# Designing an antibody Fv against a Methylobacterium DUF1488 domain-containing protein

Target sequence: MPLERYLDGGAHILPADDSLIRFAMTNGQRVIAVEVPVPVLRQQFGGGADLAPLELFARNQAVIEAAASQAYDRTETPNDLLDLGAEDFDTRPASAKL

Starting VH and VL, each numbered sequentially: VH: QVQLVQSGAEVRKPGASTKVSCKASGYTFTDFYMHWVRQAPGQGLEWMGIIDPEDGETTYAQKLQGRVTMTRDTSTSTVYMELSSLRSEDTAVYYCARELEVLGIVLNVLAYWGQGTLVTVSS VL: QSVLTQPSSVSGTPGQRVTISCSGSSSDIEKKNINWYQQLPGTAPKLLIYGNSIRHSGVPDRFSGSKSGTSASLAISGLQSEDEADYYCAARDSSPYRTVFGGGTKLTVL

Predicted structure:
């Protein structure tokens, strides 16, 4: 079952060593927690050190969620926690862009 | 299995205070937020507030701000709701309710409920 | 502050399908998740549906939720006498921690 947006999914910053953003998505039967490191988002989307991490997330939310959905389809998600890394953003074929 | 067991019914006079307890078991107490909800006789559900049991931070309903205090004791896995300056309209069943199991994410989904505590305010 | 409006009562006969509506006082309800609770007489509320349409564990599949525009619905198919209860919708209010409940709907099974 595909991972889709959970409306108002509670995106927030964890004060972890690596500055993580955690938010909710759904497979239609339950909610899955998704985590992504702020440095990964800065690498993928830019925004500079002055852009607040949650603003960087909000600007790119659809792309981040698409990456999460694709990662969810390819892997098992133990404990209903999906950890995104840089590798989850670079699988898009160049020919798929307009 | 998640269980929330609340303290027994109370009768109070106007102007007094009441403190209701909610003892949690069957999960890691500090991992999930706790809500308090009340229901006056024959009426609907009214949200009162939420507490993070890890650090004790709270958010209260605006109409109750200044009269409600929510606390917790991590050594006994218990949350408390204290309501002061009681009035007859505070007569209600008071419920504790725990957030859905999503790793520290607050979704305002009240998945598990205590049995309720009747507080009667009468002169 | 958001207000969630429900009919005060609905009724049905065993085996029928009934729906209970939940509508907002603002256009923002379409951007919010609606949750549904059942309260059997003399008992605590029980979570049925969250995230508009996700059934909580152990809830029979004859209970379903949906949302369209500024209105959400709880549907109960194959109505049974034990479904006679009060039903509440709820949503996150304007703040991320605050919750608002609808006024409740009494379901009578005739």

All structures here, and all verdicts on whether binding rises, falls or holds, are computed rather than measured.

## Design 1

Is VL Asn33→Tyr predicted to be favourable for binding?

No, it is strongly unfavourable. In CDR-L1, Asn33 rests against target Tyr6 and Leu7 and hydrogen-bonds to the Leu7 backbone. Tyrosine yields no reliable model of the complex, perhaps because its ring is too bulky for this close approach. The starting design remains the baseline.

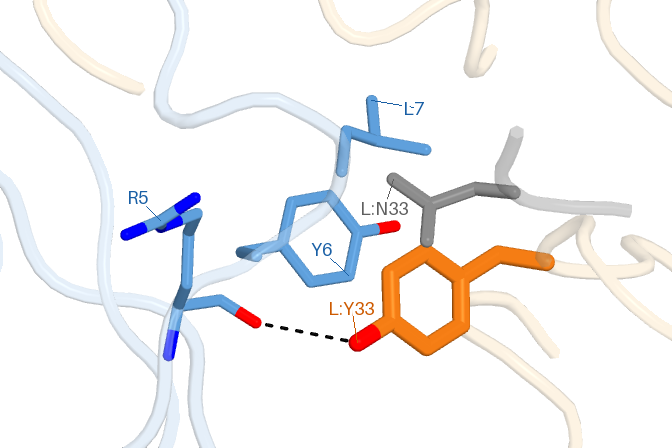
VL Asn33→Tyr, with the old side chain gray, the new one orange, and target Arg5, Tyr6 and Leu7 blue. The close-ups each come from a single predicted structure, whose polar contacts are dashed; the text follows the consensus of the predictions, so the two can differ.

## Design 2

Which is predicted to bind more tightly, VL Tyr50→Asp or the baseline?

The baseline. Framework residue Tyr50 grazes target Tyr6, Gln29, Arg30 and Val31. Aspartate hydrogen-bonds to Tyr6, while VH Gly104 gains a backbone hydrogen bond to target His12 and VH Ile105 loses target Gly10. The new bonds may not repay the cost of exchanging an aromatic ring for a partly buried charge.

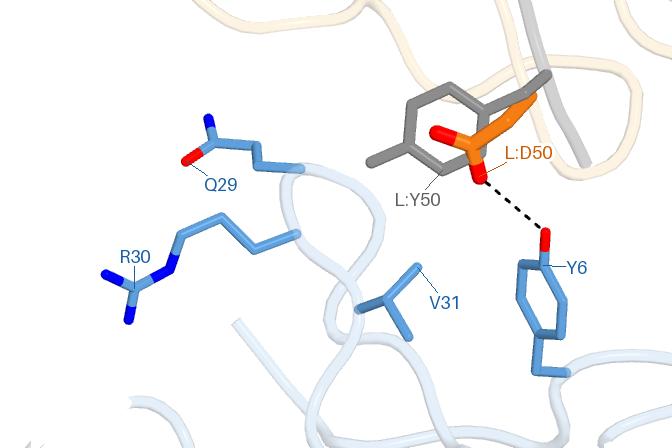
VL Tyr50→Asp beside target Tyr6, Gln29, Arg30 and Val31.

## Design 3

Is VH Val102→Gln / VL Tyr50→Glu / VL Gly51→Val modelled as stronger, weaker or unchanged?

Much weaker, with no dependable pose. Val102 in CDR-H3 makes a hydrophobic contact with target Val31, which polar glutamine may suit poorly. Glutamate puts a charge at position 50, and valine adds bulk where Gly51 of CDR-L2 skims target Tyr6. Any of these could be responsible.

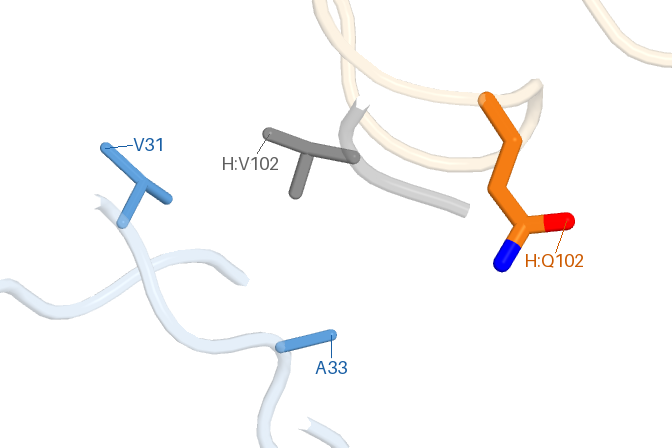
VH Val102→Gln, laid onto the earlier pose, near target Val31 and Ala33.

## Design 4

Is VL Asn33→Trp / VL Gly51→Ile / VL Arg92→Lys expected to hurt binding?

Yes, badly, and the complex cannot be placed with confidence. Two small residues near target Tyr6 become large. Arg92 in CDR-L3 holds target Asp8 through a salt bridge and a backbone hydrogen bond; lysine keeps the charge but offers fewer hydrogen-bonding options. The effects cannot be separated.

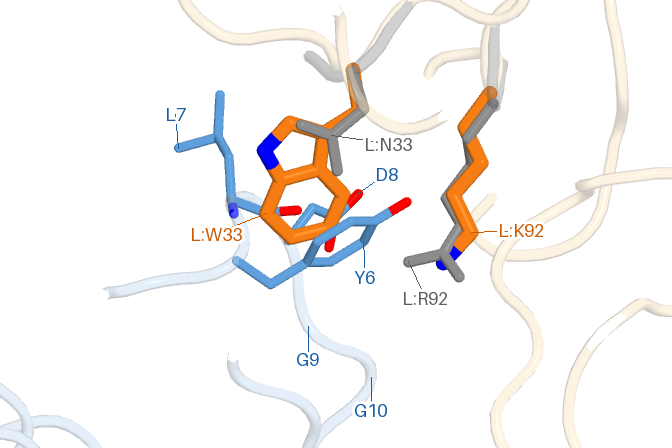
VL Asn33→Trp and VL Arg92→Lys, laid onto the earlier pose, along target Tyr6 to Gly10.

## Design 5

Would VH Leu103→Tyr / VH Ile105→Tyr / VL Ile54→Leu raise or lower predicted binding?

Lower it sharply, leaving the pose uncertain. In CDR-H3, Leu103 lies against target Arg22 and Leu81, while Ile105 nestles among target Gly10, His12, Arg22, Phe23, Ala24 and Ala33. Ile54 in CDR-L2 meets target Tyr6 and Gln29. A ring may overfill the space around Ile105, though no replacement is isolated.

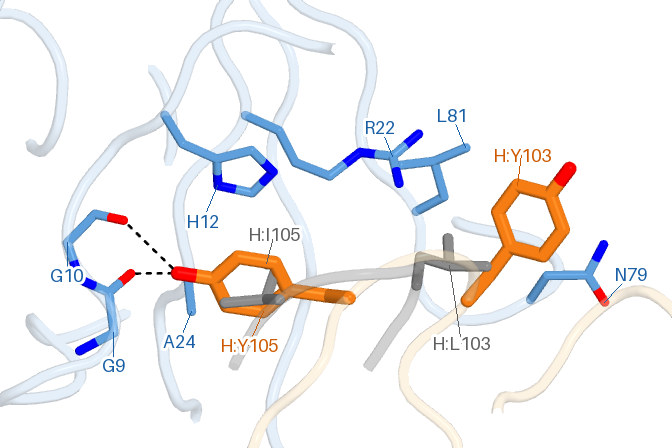
VH Ile105→Tyr and VH Leu103→Tyr near target Gly10, His12, Arg22, Ala24 and Leu81.

## Design 6

Does VH Leu103→Trp compromise predicted recognition of the target?

No, recognition improves. Tryptophan keeps leucine's backbone hydrogen bond to target Arg22 and its contacts with Arg22 and Leu81. It also reaches target Ala33 and hydrogen-bonds to the backbone of target Asn79. The broad indole ring, with its NH donor, seems well suited to this spot. This becomes the baseline.

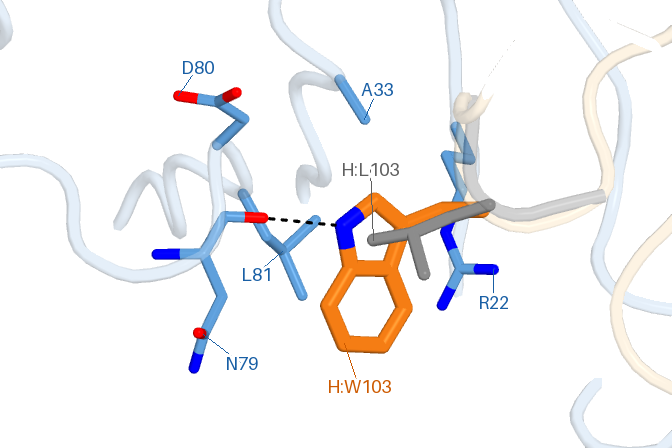
VH Leu103→Trp among target Arg22, Ala33, Asn79, Asp80 and Leu81.

## Design 7

Is VH Val102→Ile / VH Leu107→Arg / VL Gly51→Gln a favourable change in the model?

No, it is far worse and gives no trustworthy pose. Leu107 in CDR-H3 sits on a largely nonpolar patch of target Tyr6, Gly9, Ala24 and Val31, probably a poor home for arginine. The added bulk beside target Val31 and Tyr6 from the other two replacements could also contribute.

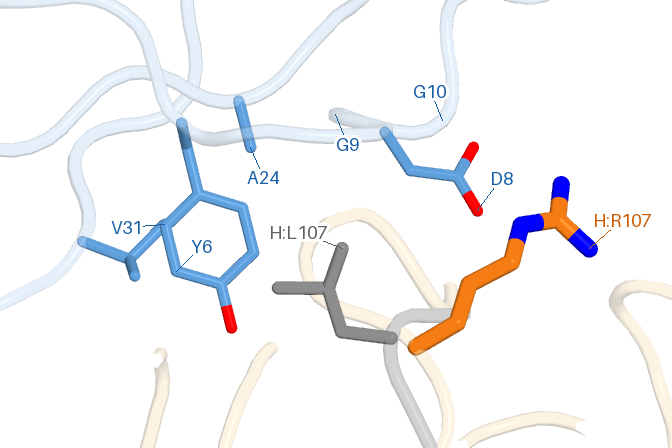
VH Leu107→Arg, laid onto the earlier pose, near target Tyr6, Gly9, Ala24 and Val31.

## Design 8

Between VH Leu107→Ile and the baseline, which has the tighter computed binding?

The baseline, by far. Isoleucine retains target Tyr6 but loses Gly9, Ala24 and Val31. VL Arg92 also loses its salt bridge to target Asp8 and VH Ile105 its contact with target Gly10, although VL Ile54 gains target Arg30. Since the two side chains are isomers, the likely problem is shape: isoleucine branches closer to the backbone.

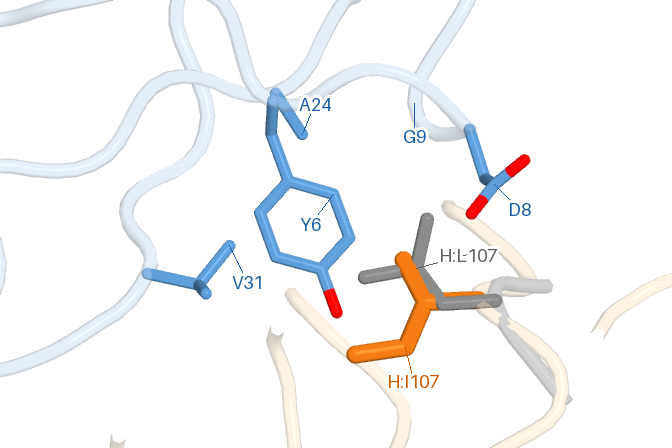
VH Leu107→Ile beside target Tyr6, Asp8, Gly9, Ala24 and Val31.

## Design 9

Does VH Val109→Leu count as a stronger predicted binder, a weaker one, or no change?

A stronger one, and it becomes the baseline. This CDR-H3 position only brushes target Tyr6 with either side chain, so the contacts do not explain the gain. Leucine might support the loop better.

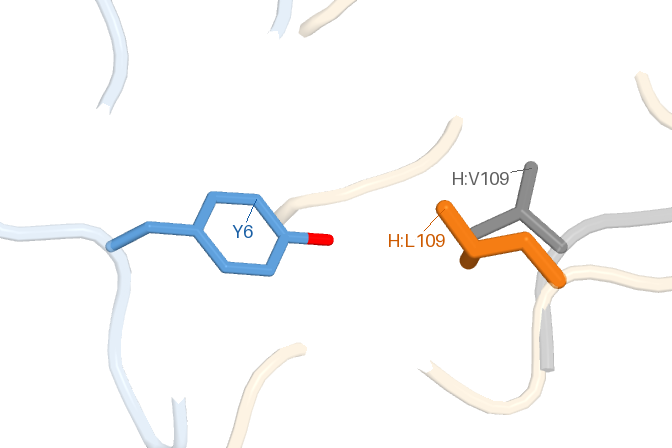
VH Val109→Leu near target Tyr6.

## Design 10

Does VH Leu107→Trp / VL Glu30→Ile / VL Gly51→Glu hurt predicted binding?

Yes, severely, and no convincing pose emerges. Tryptophan may be too large for leucine's patch between target Tyr6 and Val31. Glu30 in CDR-L1, which only skims target Leu7, loses its charge, while position 51 gains one beside Tyr6. The blame cannot be assigned to one replacement.

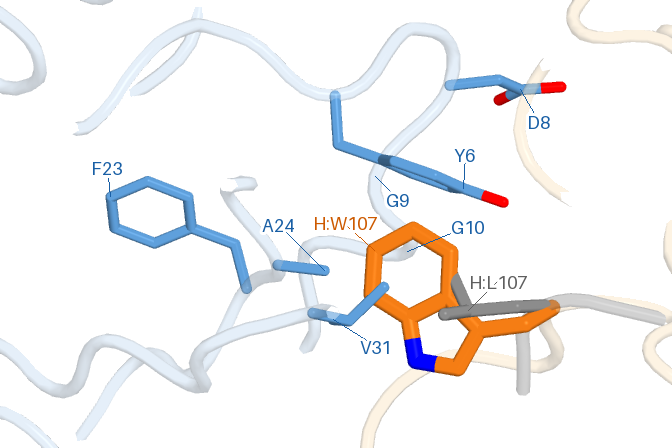
VH Leu107→Trp, laid onto the earlier pose, near target Tyr6, Gly9, Ala24 and Val31.

## Design 11

With VH Leu109 now in the baseline, would VH Leu107→Ile be expected to raise or lower binding?

Lower it greatly. Leucine still meets target Tyr6, Gly9, Ala24 and Val31, whereas isoleucine now gives no reliable pose at all. Hydrophobicity alone again appears insufficient.

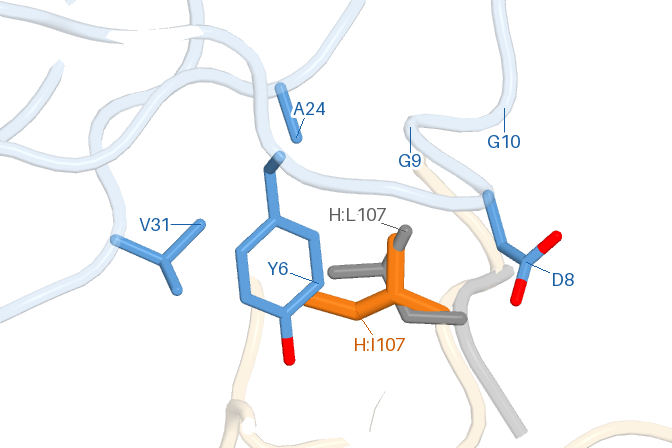
VH Leu107→Ile near target Tyr6, Gly9, Gly10, Ala24 and Val31.

## Design 12

Does VH Glu99→Arg / VH Trp103→Leu / VL Lys31→Glu compromise modelled recognition?

No, recognition improves, and all three carry into the baseline. Neither charge reversal makes a firm contact: position 99 in CDR-H3 has no steady partner on the target, and position 31 in CDR-L1 only grazes target Leu7. The restored Leu103 keeps the backbone bond to target Arg22 and lies against target Val31, Ala33 and Asp80, giving up tryptophan's bond to Asn79.

Elsewhere, VH Gly104 gains a backbone hydrogen bond to target His12, VL Ser53 bonds to the backbone of target Gly28, and VL Ile54 reaches target Arg30. VH Leu107 keeps only target Tyr6. The binder seems to settle differently, but no single replacement can be credited.

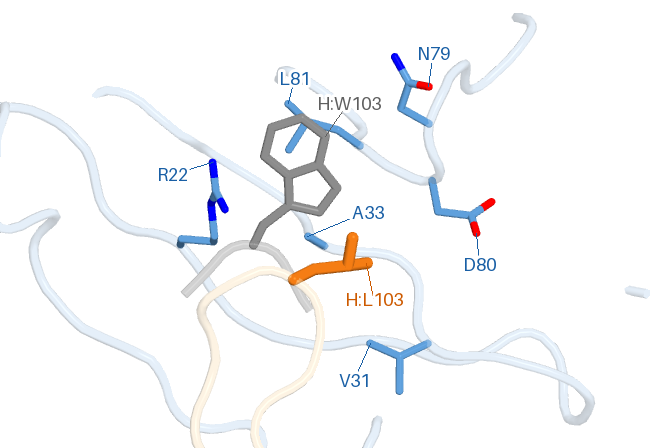
VH Trp103→Leu among target Arg22, Val31, Ala33, Asn79, Asp80 and Leu81.

## Design 13

Do the predictions favour VH Leu107→Asp?

No, it is highly unfavourable, with no credible pose. Although leucine now rests only on target Tyr6, a short, charged side chain probably cannot replace that hydrophobic contact, and nearby target Asp8 might repel it.

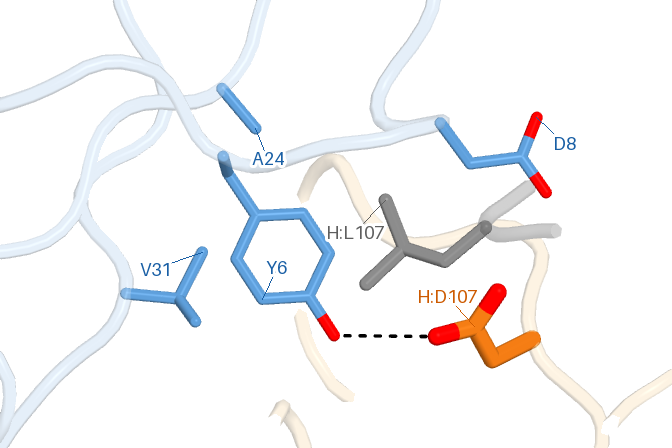
VH Leu107→Asp near target Tyr6, Asp8, Ala24 and Val31.

## Design 14

Which should bind more tightly in the model, VL Lys32→Leu / VL Asn33→His / VL Ile54→Met or the baseline?

The baseline, by a wide margin. Position 32 in CDR-L1 still only brushes target Leu7. His33 stays against target Tyr6 and Leu7 but lacks asparagine's hydrogen bond to the Leu7 backbone, a plausible cost. Met54 adds target Thr26 and Val31, while VL Tyr50 loses Val31 and VH Asn108 gains target Asp8. This design alone cannot show which change matters.

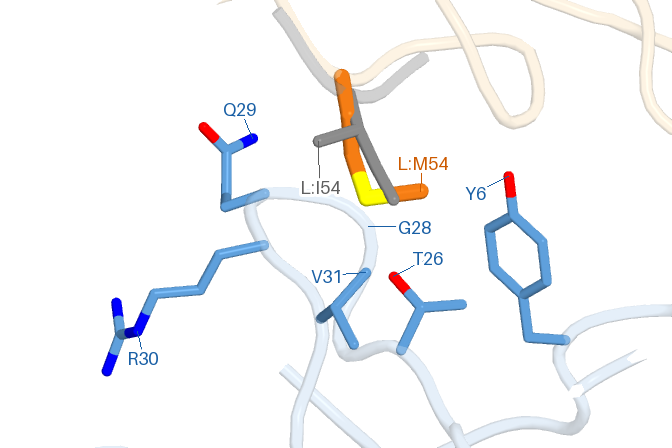
VL Ile54→Met among target Tyr6, Thr26, Gln29, Arg30 and Val31.

## Design 15

Is VH Leu103→Gly / VH Leu107→Lys / VL Tyr50→Gln predicted to be stronger, weaker or unchanged?

Far weaker, and its pose is unresolved. Glycine removes the side chain lying against target Val31, Ala33 and Asp80. Lysine brings a charge to target Tyr6, and glutamine replaces a ring that now rests on Tyr6 and Val31. The cost may come from any of these hydrophobic losses.

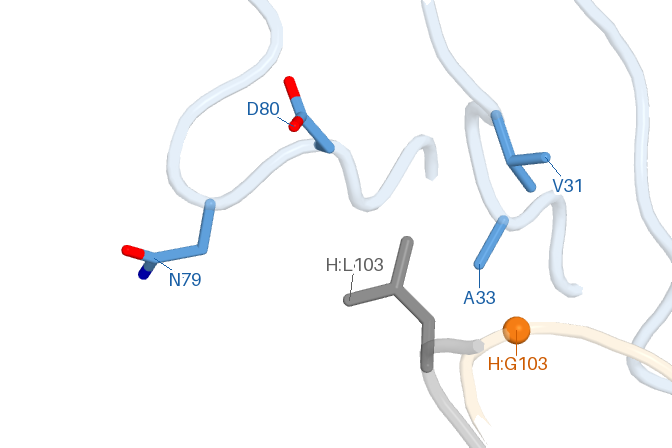
VH Leu103→Gly, laid onto the earlier pose, near target Val31, Ala33, Asn79 and Asp80.

## Design 16

Is VL Ile54→Met on its own expected to hurt binding?

Yes, greatly. Methionine keeps target Tyr6, Gln29 and Arg30 and adds Thr26 and Val31. However, VL Tyr50 loses both Tyr6 and Val31, and VH Leu103 loses Val31. The longer side chain appears to gain its contacts at its neighbours' expense, which could also account for design 14.

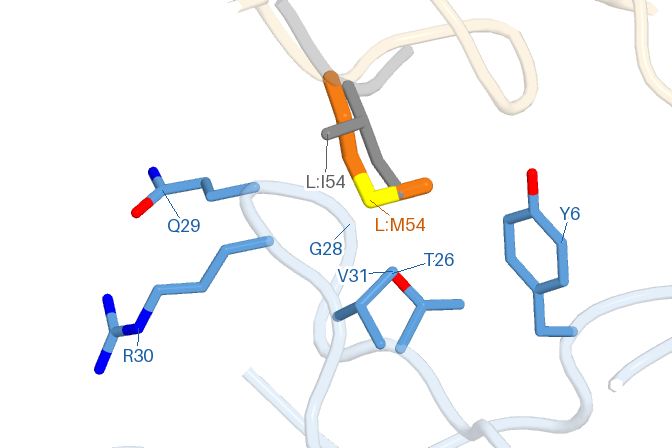
VL Ile54→Met beside target Tyr6, Thr26, Gly28, Gln29, Arg30 and Val31.

## Which design is best overall?

Design 12 is predicted to bind far better than the start, with a confidently modelled interface. It differs from the start by VH Glu99→Arg / VH Val109→Leu / VL Lys31→Glu.

Final sequences: VH: QVQLVQSGAEVRKPGASTKVSCKASGYTFTDFYMHWVRQAPGQGLEWMGIIDPEDGETTYAQKLQGRVTMTRDTSTSTVYMELSSLRSEDTAVYYCARRLEVLGIVLNLLAYWGQGTLVTVSS VL: QSVLTQPSSVSGTPGQRVTISCSGSSSDIEEKNINWYQQLPGTAPKLLIYGNSIRHSGVPDRFSGSKSGTSASLAISGLQSEDEADYYCAARDSSPYRTVFGGGTKLTVL

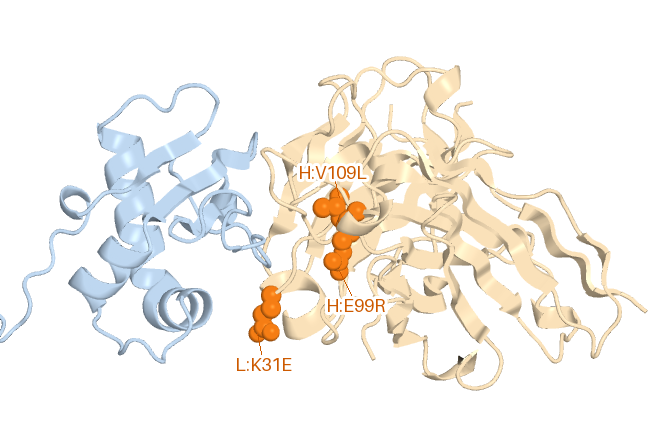
The whole final complex, with the target pale blue, the binder pale orange and side chains that differ from the start as orange spheres.

## What does this target want from a binder?

The predictions favour a hydrophobic CDR-H3. VH Val102 covers target Val31, Ile105 fits between target His12 and the Arg22–Ala24 strand, and the backbones of residues 103 and 104 hydrogen-bond to Arg22 and His12. VH position 103 accepts leucine or tryptophan, while 107 favours leucine against target Tyr6, even over isoleucine. Leucine is also preferred at VH 109, despite little direct contact.

In VL, the models favour small, polar Asn33 at the backbone of target Leu7, with aromatic Tyr50 and compact Ile54 around target Tyr6. Ser53 bonds to target Gly28, and positively charged Arg92 pairs with target Asp8.

The predictions argue against rings at VL 33, aspartate at VL 50 or VH 107, and methionine at VL 54. Enlarging VL Gly51 also looks risky, though it is tested only in combinations. Around target Tyr6 and Val31, preserving the fit of neighbouring side chains appears to matter more than adding contacts.